The target was a bacterial aminoglycoside phosphotransferase.

Target sequence (residues cited without a prefix): MNLGEPMAKGNTAEIYLYDNKIVKLFKEYLPGTESMNEAKKQKYAYSCGLPVPNVFEVTKIHDRQAIIMEYVKGVS

Starting antibody Fv (heavy chain H:, light chain L:, each numbered sequentially): VH: EVQLVESGGGLVQPGGSLRLSCAASGFTFSNSYIHWVRQSPGKGLEWVARIFPEPSFIRYADSVKGRFTISADTSKNTAYLQMNSLRAEDTAIYYCSRPEYSRGRDLDYWGQGTLVTVSS VL: DIQMTQSPILLSASVGDRVTITCRASQDIFFELAWYQQRTNGSPRLLIYSANKLHSGVPSRFSGSRSGTDFTLTISSLQPEDIADYYCQQDDLTSYTFGAGTKVEIK

Computed backbone of the complex, before any changes:
């Protein structure tokens, strides 16, 4: 999977737009459970009606933790 | 309305193969998981596999890895389960199921199922 | 590798009784548990998602709760139409695992 250039970078993760979905790619130094824990909390928040993206998948891309989630376009 | 219709079940000998189909309508196929879940007498429900069509993300239950292949054809709004090296313990009613997009990952919609019998 | 231990296997109760069904996860799954009902000759029906959220169209006599790795489905007043098999299901975002099921019948 070739993600191209990130649309955002932070200390803990990089954000990519890929095939109309968001890929959050976690930095290697983070604990191996980081993406799963974050995704579970986000999934729960989504189910409660909070304005967060829906979580589609938790996976690894080139041995780095990743979350695949909904691309929420601007309100139109 | 959301509809899921399974087909392709039947009687097959151990070691044989079958291909199940799940025809979907009433939703945007590429933005939803499709799952296969089977139910056998005495064992209840067992999740088998899931696919998210685009980009393609696939997961299998350990009991079927290497023998079953899930796939999707977005032009036909159809998911498939190719079952190879079938065993007696694969005998079950096979359901396809999908979550409501807004709710994420819970299995909101279920087909009526198709029966697979593996017997010599 | 998460196991869901569901109990009881068989539950006999009278109409109007409060009944409870439990599932225990082998490790912490937060709130990632759903409950399904399956009537004879029917497909499964989602009742509860995220451990304690009532699915649309499900009667309010159904409720779910969590205490650590222990999850409970409660029917506050059992009705004849609640005769069914009930399954818990975890979604740990890698795989789904169902409990073995609970058959509920009227005694």
């Amino acid at each position: 999977m070739n993600l191209g250039e990130p649309m955002a970078k932070g200390n803990t993760a990089e954000i990519y737009l890929y095939d109309n979905k968001i890929v959050k790619l976690f930095k290697e130094y983070l604990p191996g459970t980081e993406s799963m824990n974050e995704a579970k909390k986000q999934k729960y928040a989504y189910s409660c009606g909070l304005p967060v993206p829906n979580v589609f998948e938790v996976t690894k891309i080139h041995d780095r933790q990743a979350i695949i989630m909904e691309y929420v376009k601007g309100v139109s | 309305e959301v509809q899921l219709v399974e087909s392709g079940g039947g009687l097959v000998q151990p070691g044989g193969s079958l291909r199940l189909s799940c025809a979907a309508s009433g939703f945007t196929f590429s933005n939803s998981y499709i799952h296969w879940v089977r139910q056998s007498p005495g064992k209840g429900l067992e999740w088998v596999a899931r696919i998210f069509p685009e980009p393609s993300f696939i997961r299998y239950a350990d009991s079927v890895k290497g023998r079953f292949t899930i796939s999707a054809d977005t032009s036909k709004n159809t998911a498939y389960l190719q079952m190879n090296s079938l065993r007696a313990e694969d005998t079950a009613i096979y359901y396809c199921s999908r979550p409501e997009y807004s709710r994420g990952r819970d299995l909101d919609y279920w087909g009526q199922g198709t029966l697979v019998t593996v017997s010599s | 590798d998460i196991q869901m231990t569901q109990s009881p296997i068989l539950l006999s109760a009278s109409v109007g009784d409060r009944v409870t069904i439990t599932c225990r996860a082998s490790q912490d799954i937060f709130f990632e548990l759903a409950w399904y009902q399956q009537r004879t000759n029917g497909s499964p029906r989602l009742l509860i998602y995220s451990a304690n959220k009532l699915h649309s169209g499900v009667p309010s006599r159904f409720s779910g709760s969590r205490s650590g790795t222990d999850f409970t489905l409660t029917i506050s007043s059992l009705q004849p139409e609640d005769i069914a098999d009930y399954y818990c299901q975890q979604d740990d975002l890698t795989s789904y695992t169902f409990g073995a099921g609970t058959k509920v019948e009227i005694k």

Every structure and binding outcome here was computed, and none came from measurement.

## Round 1

H:F52->S with L:T94->V greatly increased predicted affinity. The small serine gave up most of the ring's contact with K21, while H:E54 gained a salt bridge to that lysine, perhaps because it became more accessible. H:S56 gained a hydrogen bond to D19, and L:V94 settled against V58, although H:R59 lost its bonds to E57 and V58. This variant became the working design.

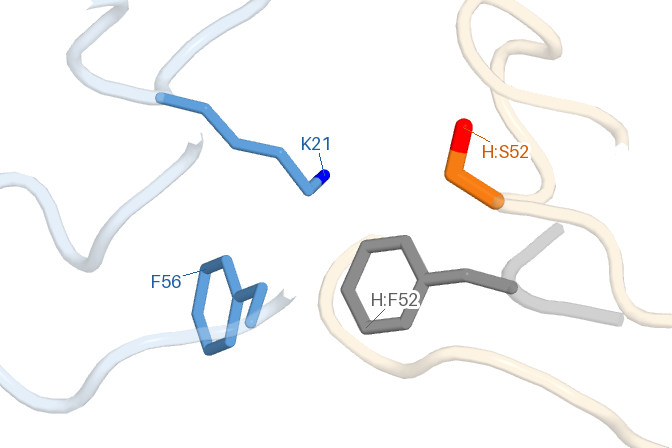
H:F52->S beside K21 and F56, with the old side chain gray, the new one orange and target residues blue. The close-ups each come from a single predicted structure, whose polar contacts are dashed; some don't hold up in repeat predictions, and the text doesn't count them.

## Round 2

H:S56->Y, H:G104->L and L:D28->G were predicted to impair binding severely. H:S56 had lain against Y18 and hydrogen-bonded to D19, where a tyrosine may not have fitted. No reliable pose emerged to test that explanation.

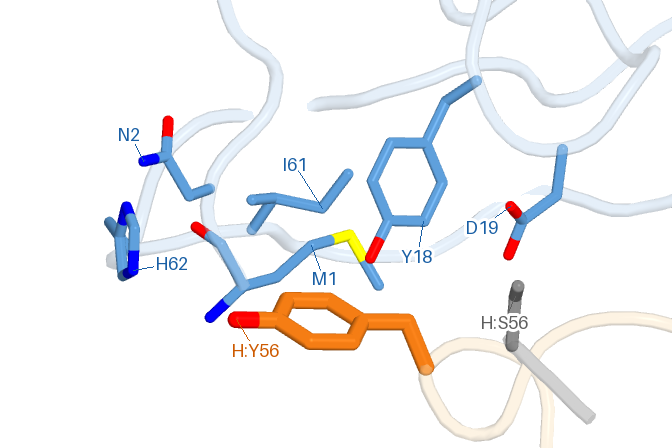
H:S56->Y on the earlier pose, near Y18, D19 and I61.

## Round 3

The predicted effect of H:Y101->F, H:R103->Y and L:V94->T was strongly negative. H:Y101 had rested on F56 and L:V94 on V58, but the variant could not be placed with confidence, so the cause remained unresolved.

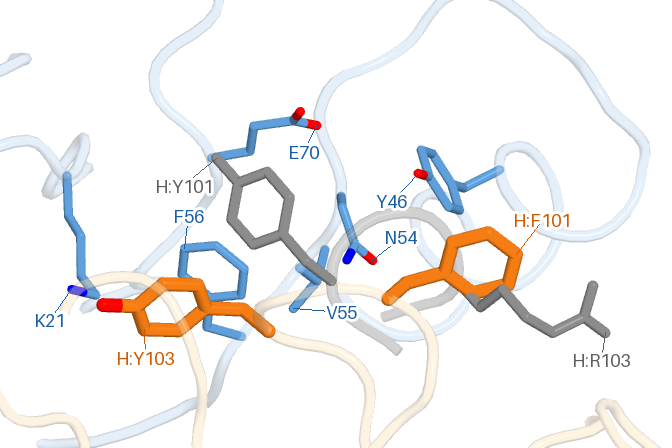
H:R103->Y and H:Y101->F on the earlier pose, near Y46, N54 and F56.

## Round 4

L:D91->G alone sharply decreased predicted affinity. The aspartate had only grazed K43, too little to explain the loss directly. With glycine, the binder shifted and lost the H:E54 salt bridge to K21, suggesting that the aspartate had helped position its loop.

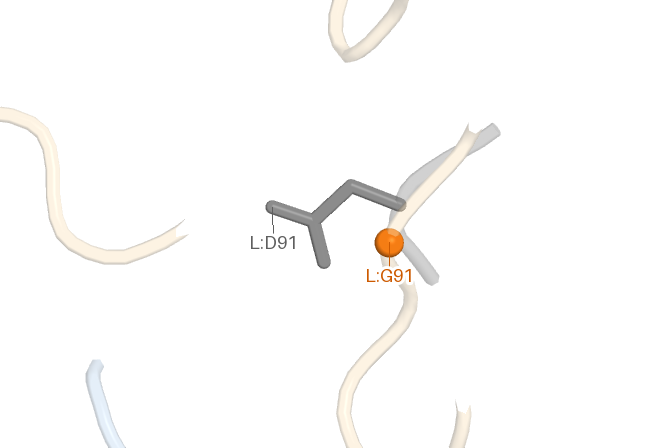
L:D91->G, with the old binder laid onto the new pose.

## Round 5

L:K53->N with L:L93->Y underperformed badly in silico. L:K53 had contacted S47 and C48, while L:L93 had nestled among M36, A39, K40, K43 and V58. Tyrosine may have been too bulky for that niche, though the pose was uncertain and neither change was tested alone.

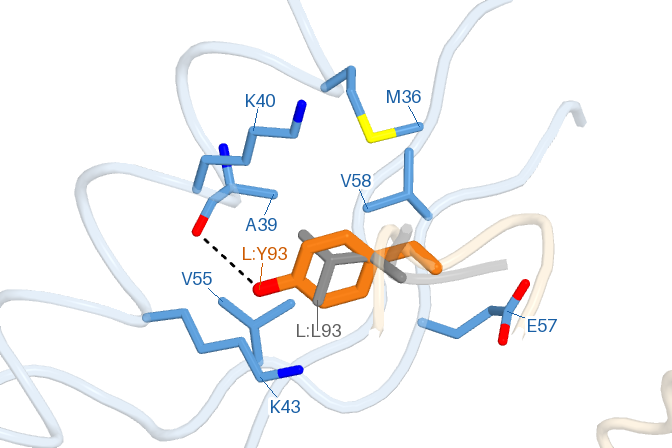
L:L93->Y among M36, A39, K40, K43 and V58.

## Round 6

With H:N31->S and H:R105->T, the antibody was expected to be a much weaker binder. The long arginine had reached K43 and F56 and hydrogen-bonded to the F56 backbone; threonine made no lasting contact. In the shifted pose, new backbone hydrogen bonds from H:S31 to D19 and K21 apparently did not compensate.

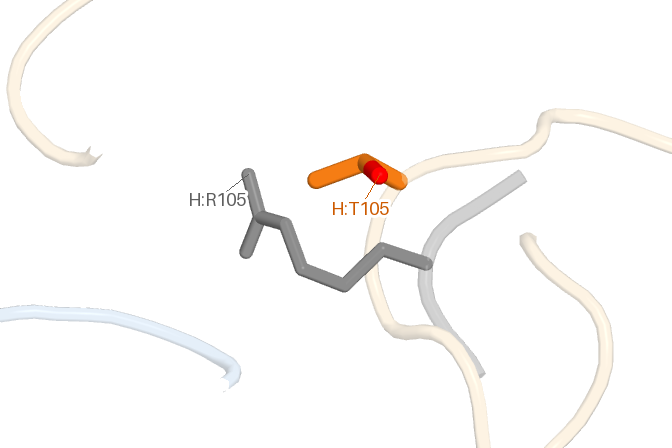
H:R105->T, with the old binder laid onto the new pose.

## Round 7

H:G104->V with L:N52->H decreased predicted affinity. Valine reached F56, whereas glycine had only brushed Y46 and N54, and L:H52 lost a faint contact with Y44. The binder moved and lost its H:E54 and H:S56 bonds to K21 and D19, possibly outweighing the added nonpolar contact.

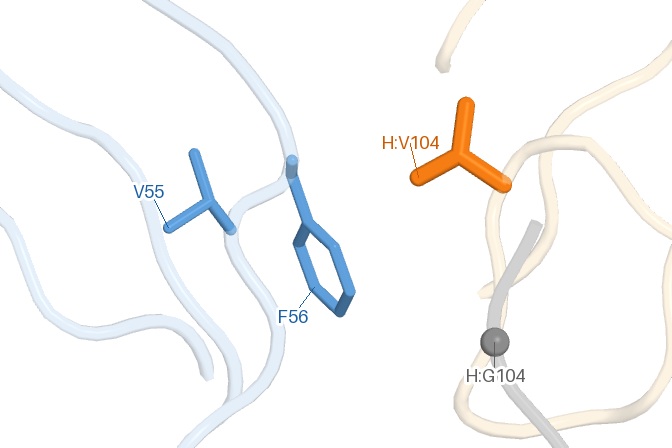
H:G104->V in the new pose, near V55 and F56.

## Round 8

H:Y101->F, L:F31->S and L:Y49->F had a large negative predicted effect. They removed two hydroxyls and the L:F31 ring that had leaned on Y44, and no dependable pose resulted. H:Y101->F had also featured in round 3, which made it a suspect without isolating it.

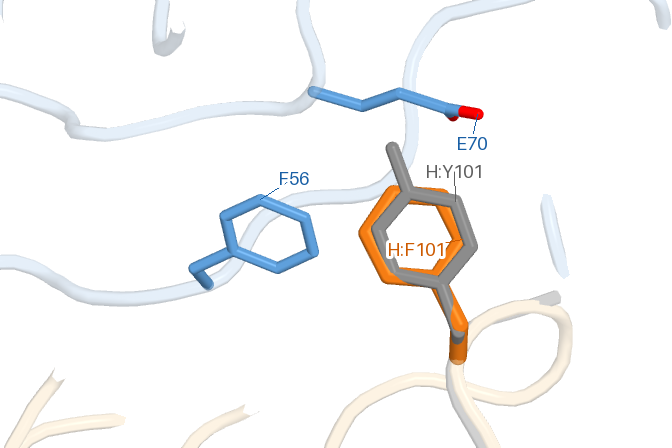
H:Y101->F near F56 and E70.

## Round 9

H:Y33->F by itself was predicted to impair binding greatly. The tyrosine had contacted K21, F56 and E57, hydrogen-bonding to the last. Removing just its hydroxyl left no credible pose, suggesting that this bond mattered in the working design of the time.

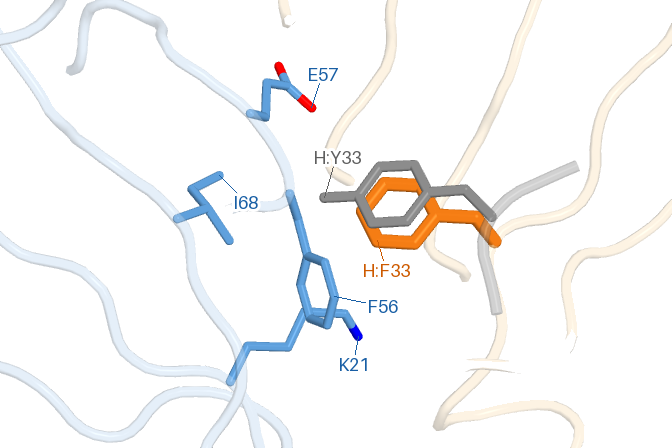
H:Y33->F beside K21, F56 and E57.

## Round 10

L:I29->F, L:F31->Y and L:Y49->H decreased predicted affinity steeply. L:F31 had lain against Y44, while the other two had only skimmed K40 and S47. The variant's placement was unreliable, and the old contacts offered no clear explanation.

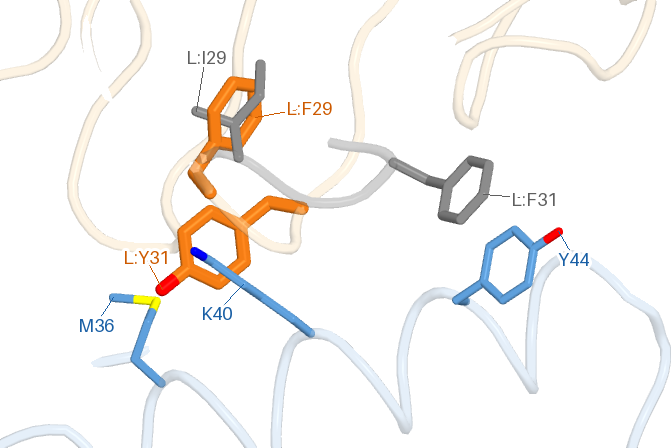
L:F31->Y and L:I29->F on the earlier pose, near M36, K40 and Y44.

## Round 11

H:Y33->L with L:F31->Y underperformed in silico. L:Y31 kept the Y44 contact, so the likelier cause was leucine, which lost the E57 hydrogen bond and scarcely reached F56. The contacts did not explain why the penalty was milder than in round 9.

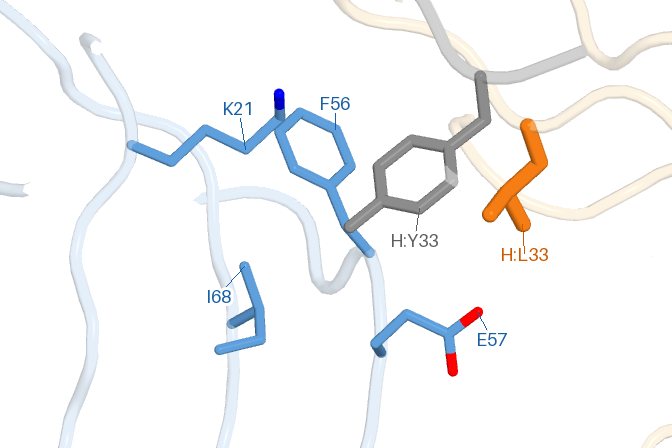
H:Y33->L beside K21, F56 and E57.

## Round 12

L:E32->A increased predicted affinity. Alanine kept the contact with K40 but gave up a salt bridge to K43, which paired with H:D106 instead. H:S102 and H:R103 also gained backbone hydrogen bonds to N54, so removing the glutamate may have let CDR-H3 engage more closely. The change joined the working design.

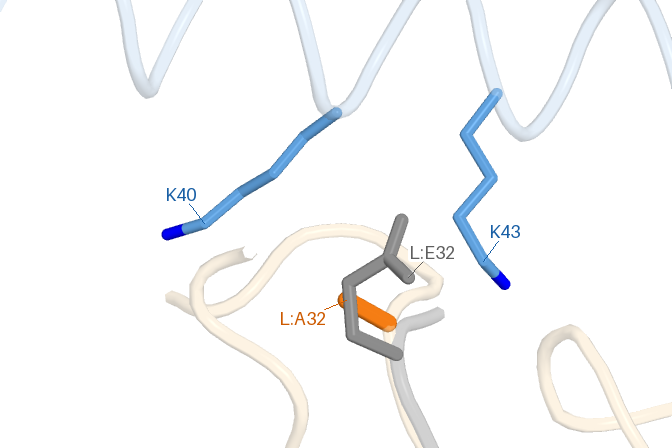
L:E32->A beside K40 and K43.

## Round 13

H:P55->W, H:F57->T and L:F31->Y together were predicted to improve binding. Proline had made no steady contact, whereas tryptophan reached E57 and covered a largely hydrophobic patch of M1, Y18, V23, I61 and I68, partly occupied before by H:F57. H:T57 hydrogen-bonded to E57.

The pose shifted, and L:Y31 met S47 and C48 rather than Y44. Burying the large indole plausibly helped, although its share was not isolated. All three changes were carried forward.

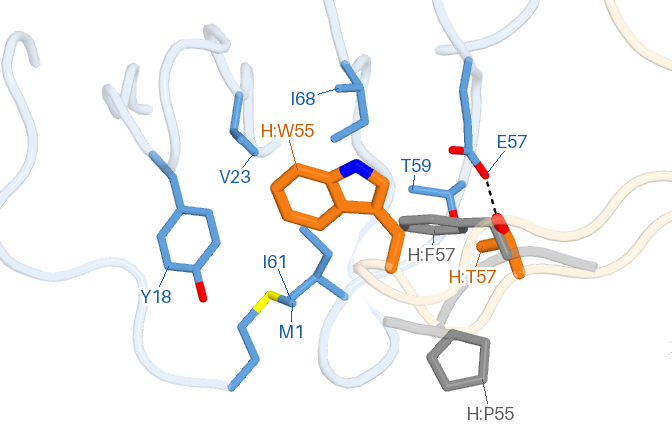
H:F57->T and H:P55->W in the new pose, near M1, Y18, V23, E57, I61 and I68.

## Round 14

H:R103->S with L:I29->L outperformed the working design in silico, and both changes were kept. Serine retained the backbone hydrogen bond to N54, which needs no long side chain, and leucine retained faint contacts with Y44 and S47. These unchanged contacts left the gain unexplained.

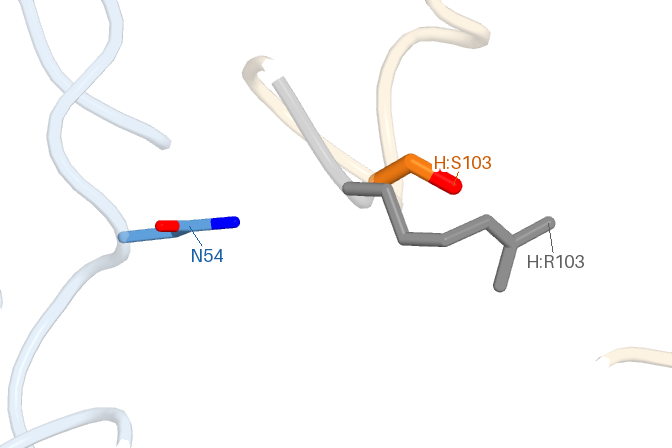
H:R103->S beside N54.

## Round 15

The predicted effect of L:S50->M was strongly negative. Serine had merely brushed Y46 and S47, while methionine pressed against K43, Y44 and S47. Elsewhere, hydrogen bonds from H:N31 to D19 and from H:Y101 to N20 disappeared, suggesting that the extra bulk disturbed the heavy chain's fit.

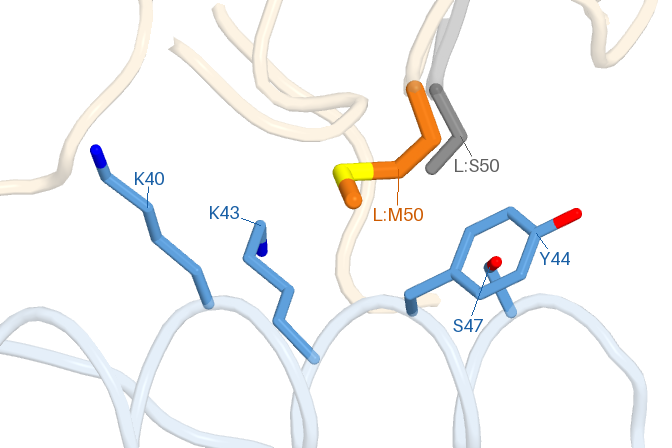
L:S50->M in the new pose, near K43, Y44 and S47.

## Round 16

H:Y33->S with the reversion L:L29->I left predicted affinity about the same, and neither was kept. Serine lost the F56 contact and E57 hydrogen bond, while isoleucine matched leucine's faint contacts. The contrast with rounds 9 and 11 suggested that the remodelled interface depended less on H:Y33.

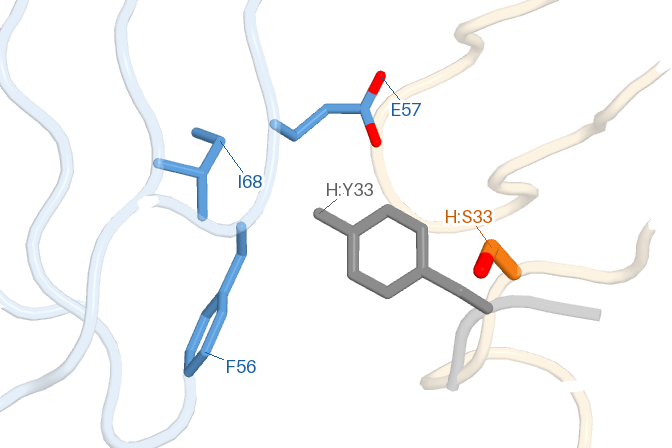
H:Y33->S near F56, E57 and I68.

## Round 17

H:E54->F, H:Y101->N and L:D28->M were expected to give a far weaker binder. Phenylalanine stayed against Y18 and D19 and removed a like-charge pairing with D19, but forfeited the K21 salt bridge. Asparagine lost the tyrosine's contacts with N20, F56, E70 and Y71. Either loss could have mattered, whereas L:M28 remained peripheral.

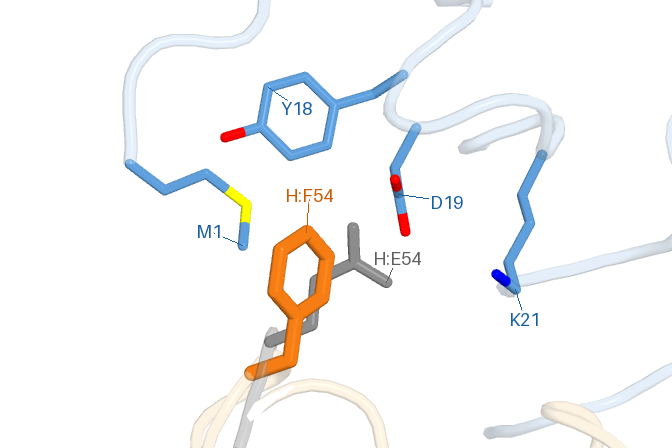
H:E54->F near Y18, D19 and K21.

## Round 18

H:W55->H with L:S50->H greatly decreased predicted affinity. The smaller, more polar H:H55 lost hold of the hydrophobic patch that tryptophan had covered. L:H50 added bulk against Y46 and S47, at the position where methionine had fared poorly, so both changes may have contributed.

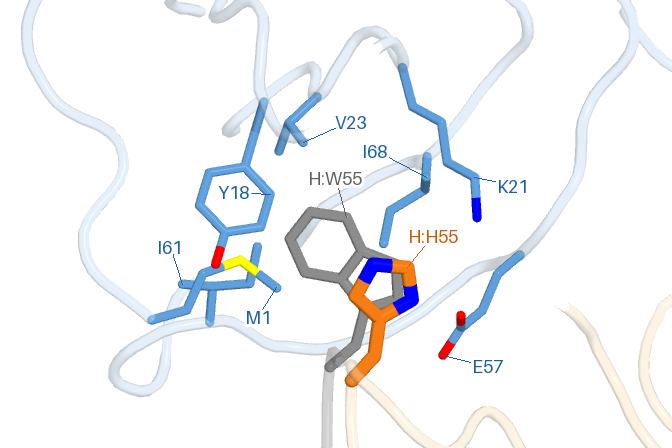
H:W55->H near M1, Y18, V23, I61 and I68.

## Final design and target preferences

The best design was that of round 14, which also carried the changes from rounds 1, 12 and 13. It was expected to be a much stronger binder than the starting antibody.

Final sequence: VH: EVQLVESGGGLVQPGGSLRLSCAASGFTFSNSYIHWVRQSPGKGLEWVARISPEWSTIRYADSVKGRFTISADTSKNTAYLQMNSLRAEDTAIYYCSRPEYSSGRDLDYWGQGTLVTVSS VL: DIQMTQSPILLSASVGDRVTITCRASQDLFYALAWYQQRTNGSPRLLIYSANKLHSGVPSRFSGSRSGTDFTLTISSLQPEDIADYYCQQDDLVSYTFGAGTKVEIK

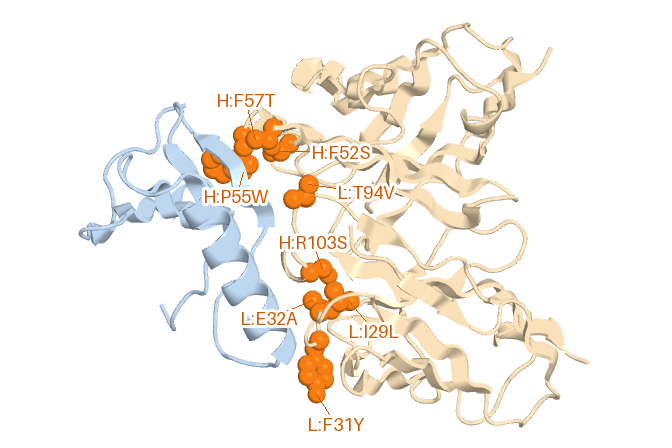
The final complex, with the target pale blue, the binder pale orange and side chains that differ from the start as orange spheres.

In CDR-H2, the predictions favored a large aromatic, H:W55, over the target's M1, Y18, V23, I61 and I68. It was flanked by an acid, H:E54, pairing with K21, and by small polar residues, H:S52 and H:T57. The target's E57 was met by H:T57, H:Y33 and the positive charge of H:R50. In CDR-H3, the long side chains of H:Y101 and H:R105 lay against F56 while hydrogen-bonding to the target's backbone.

On the light chain, the favored design placed aliphatic L:L93 against the helix from M36 to K43, acidic L:D91 by K43, aromatic L:F30 and L:Y31 along Y44 to C48, and a small L:A32 beside them.

The predictions argued against bulk at L:S50 and glycine in place of L:D91. Less certainly, because the changes came in groups, they disfavored shortening H:W55, H:Y101 or H:R105 and enlarging H:G104 or L:L93. Added local contact tended not to pay when polar bonds around D19, N20 and K21 were lost without replacement.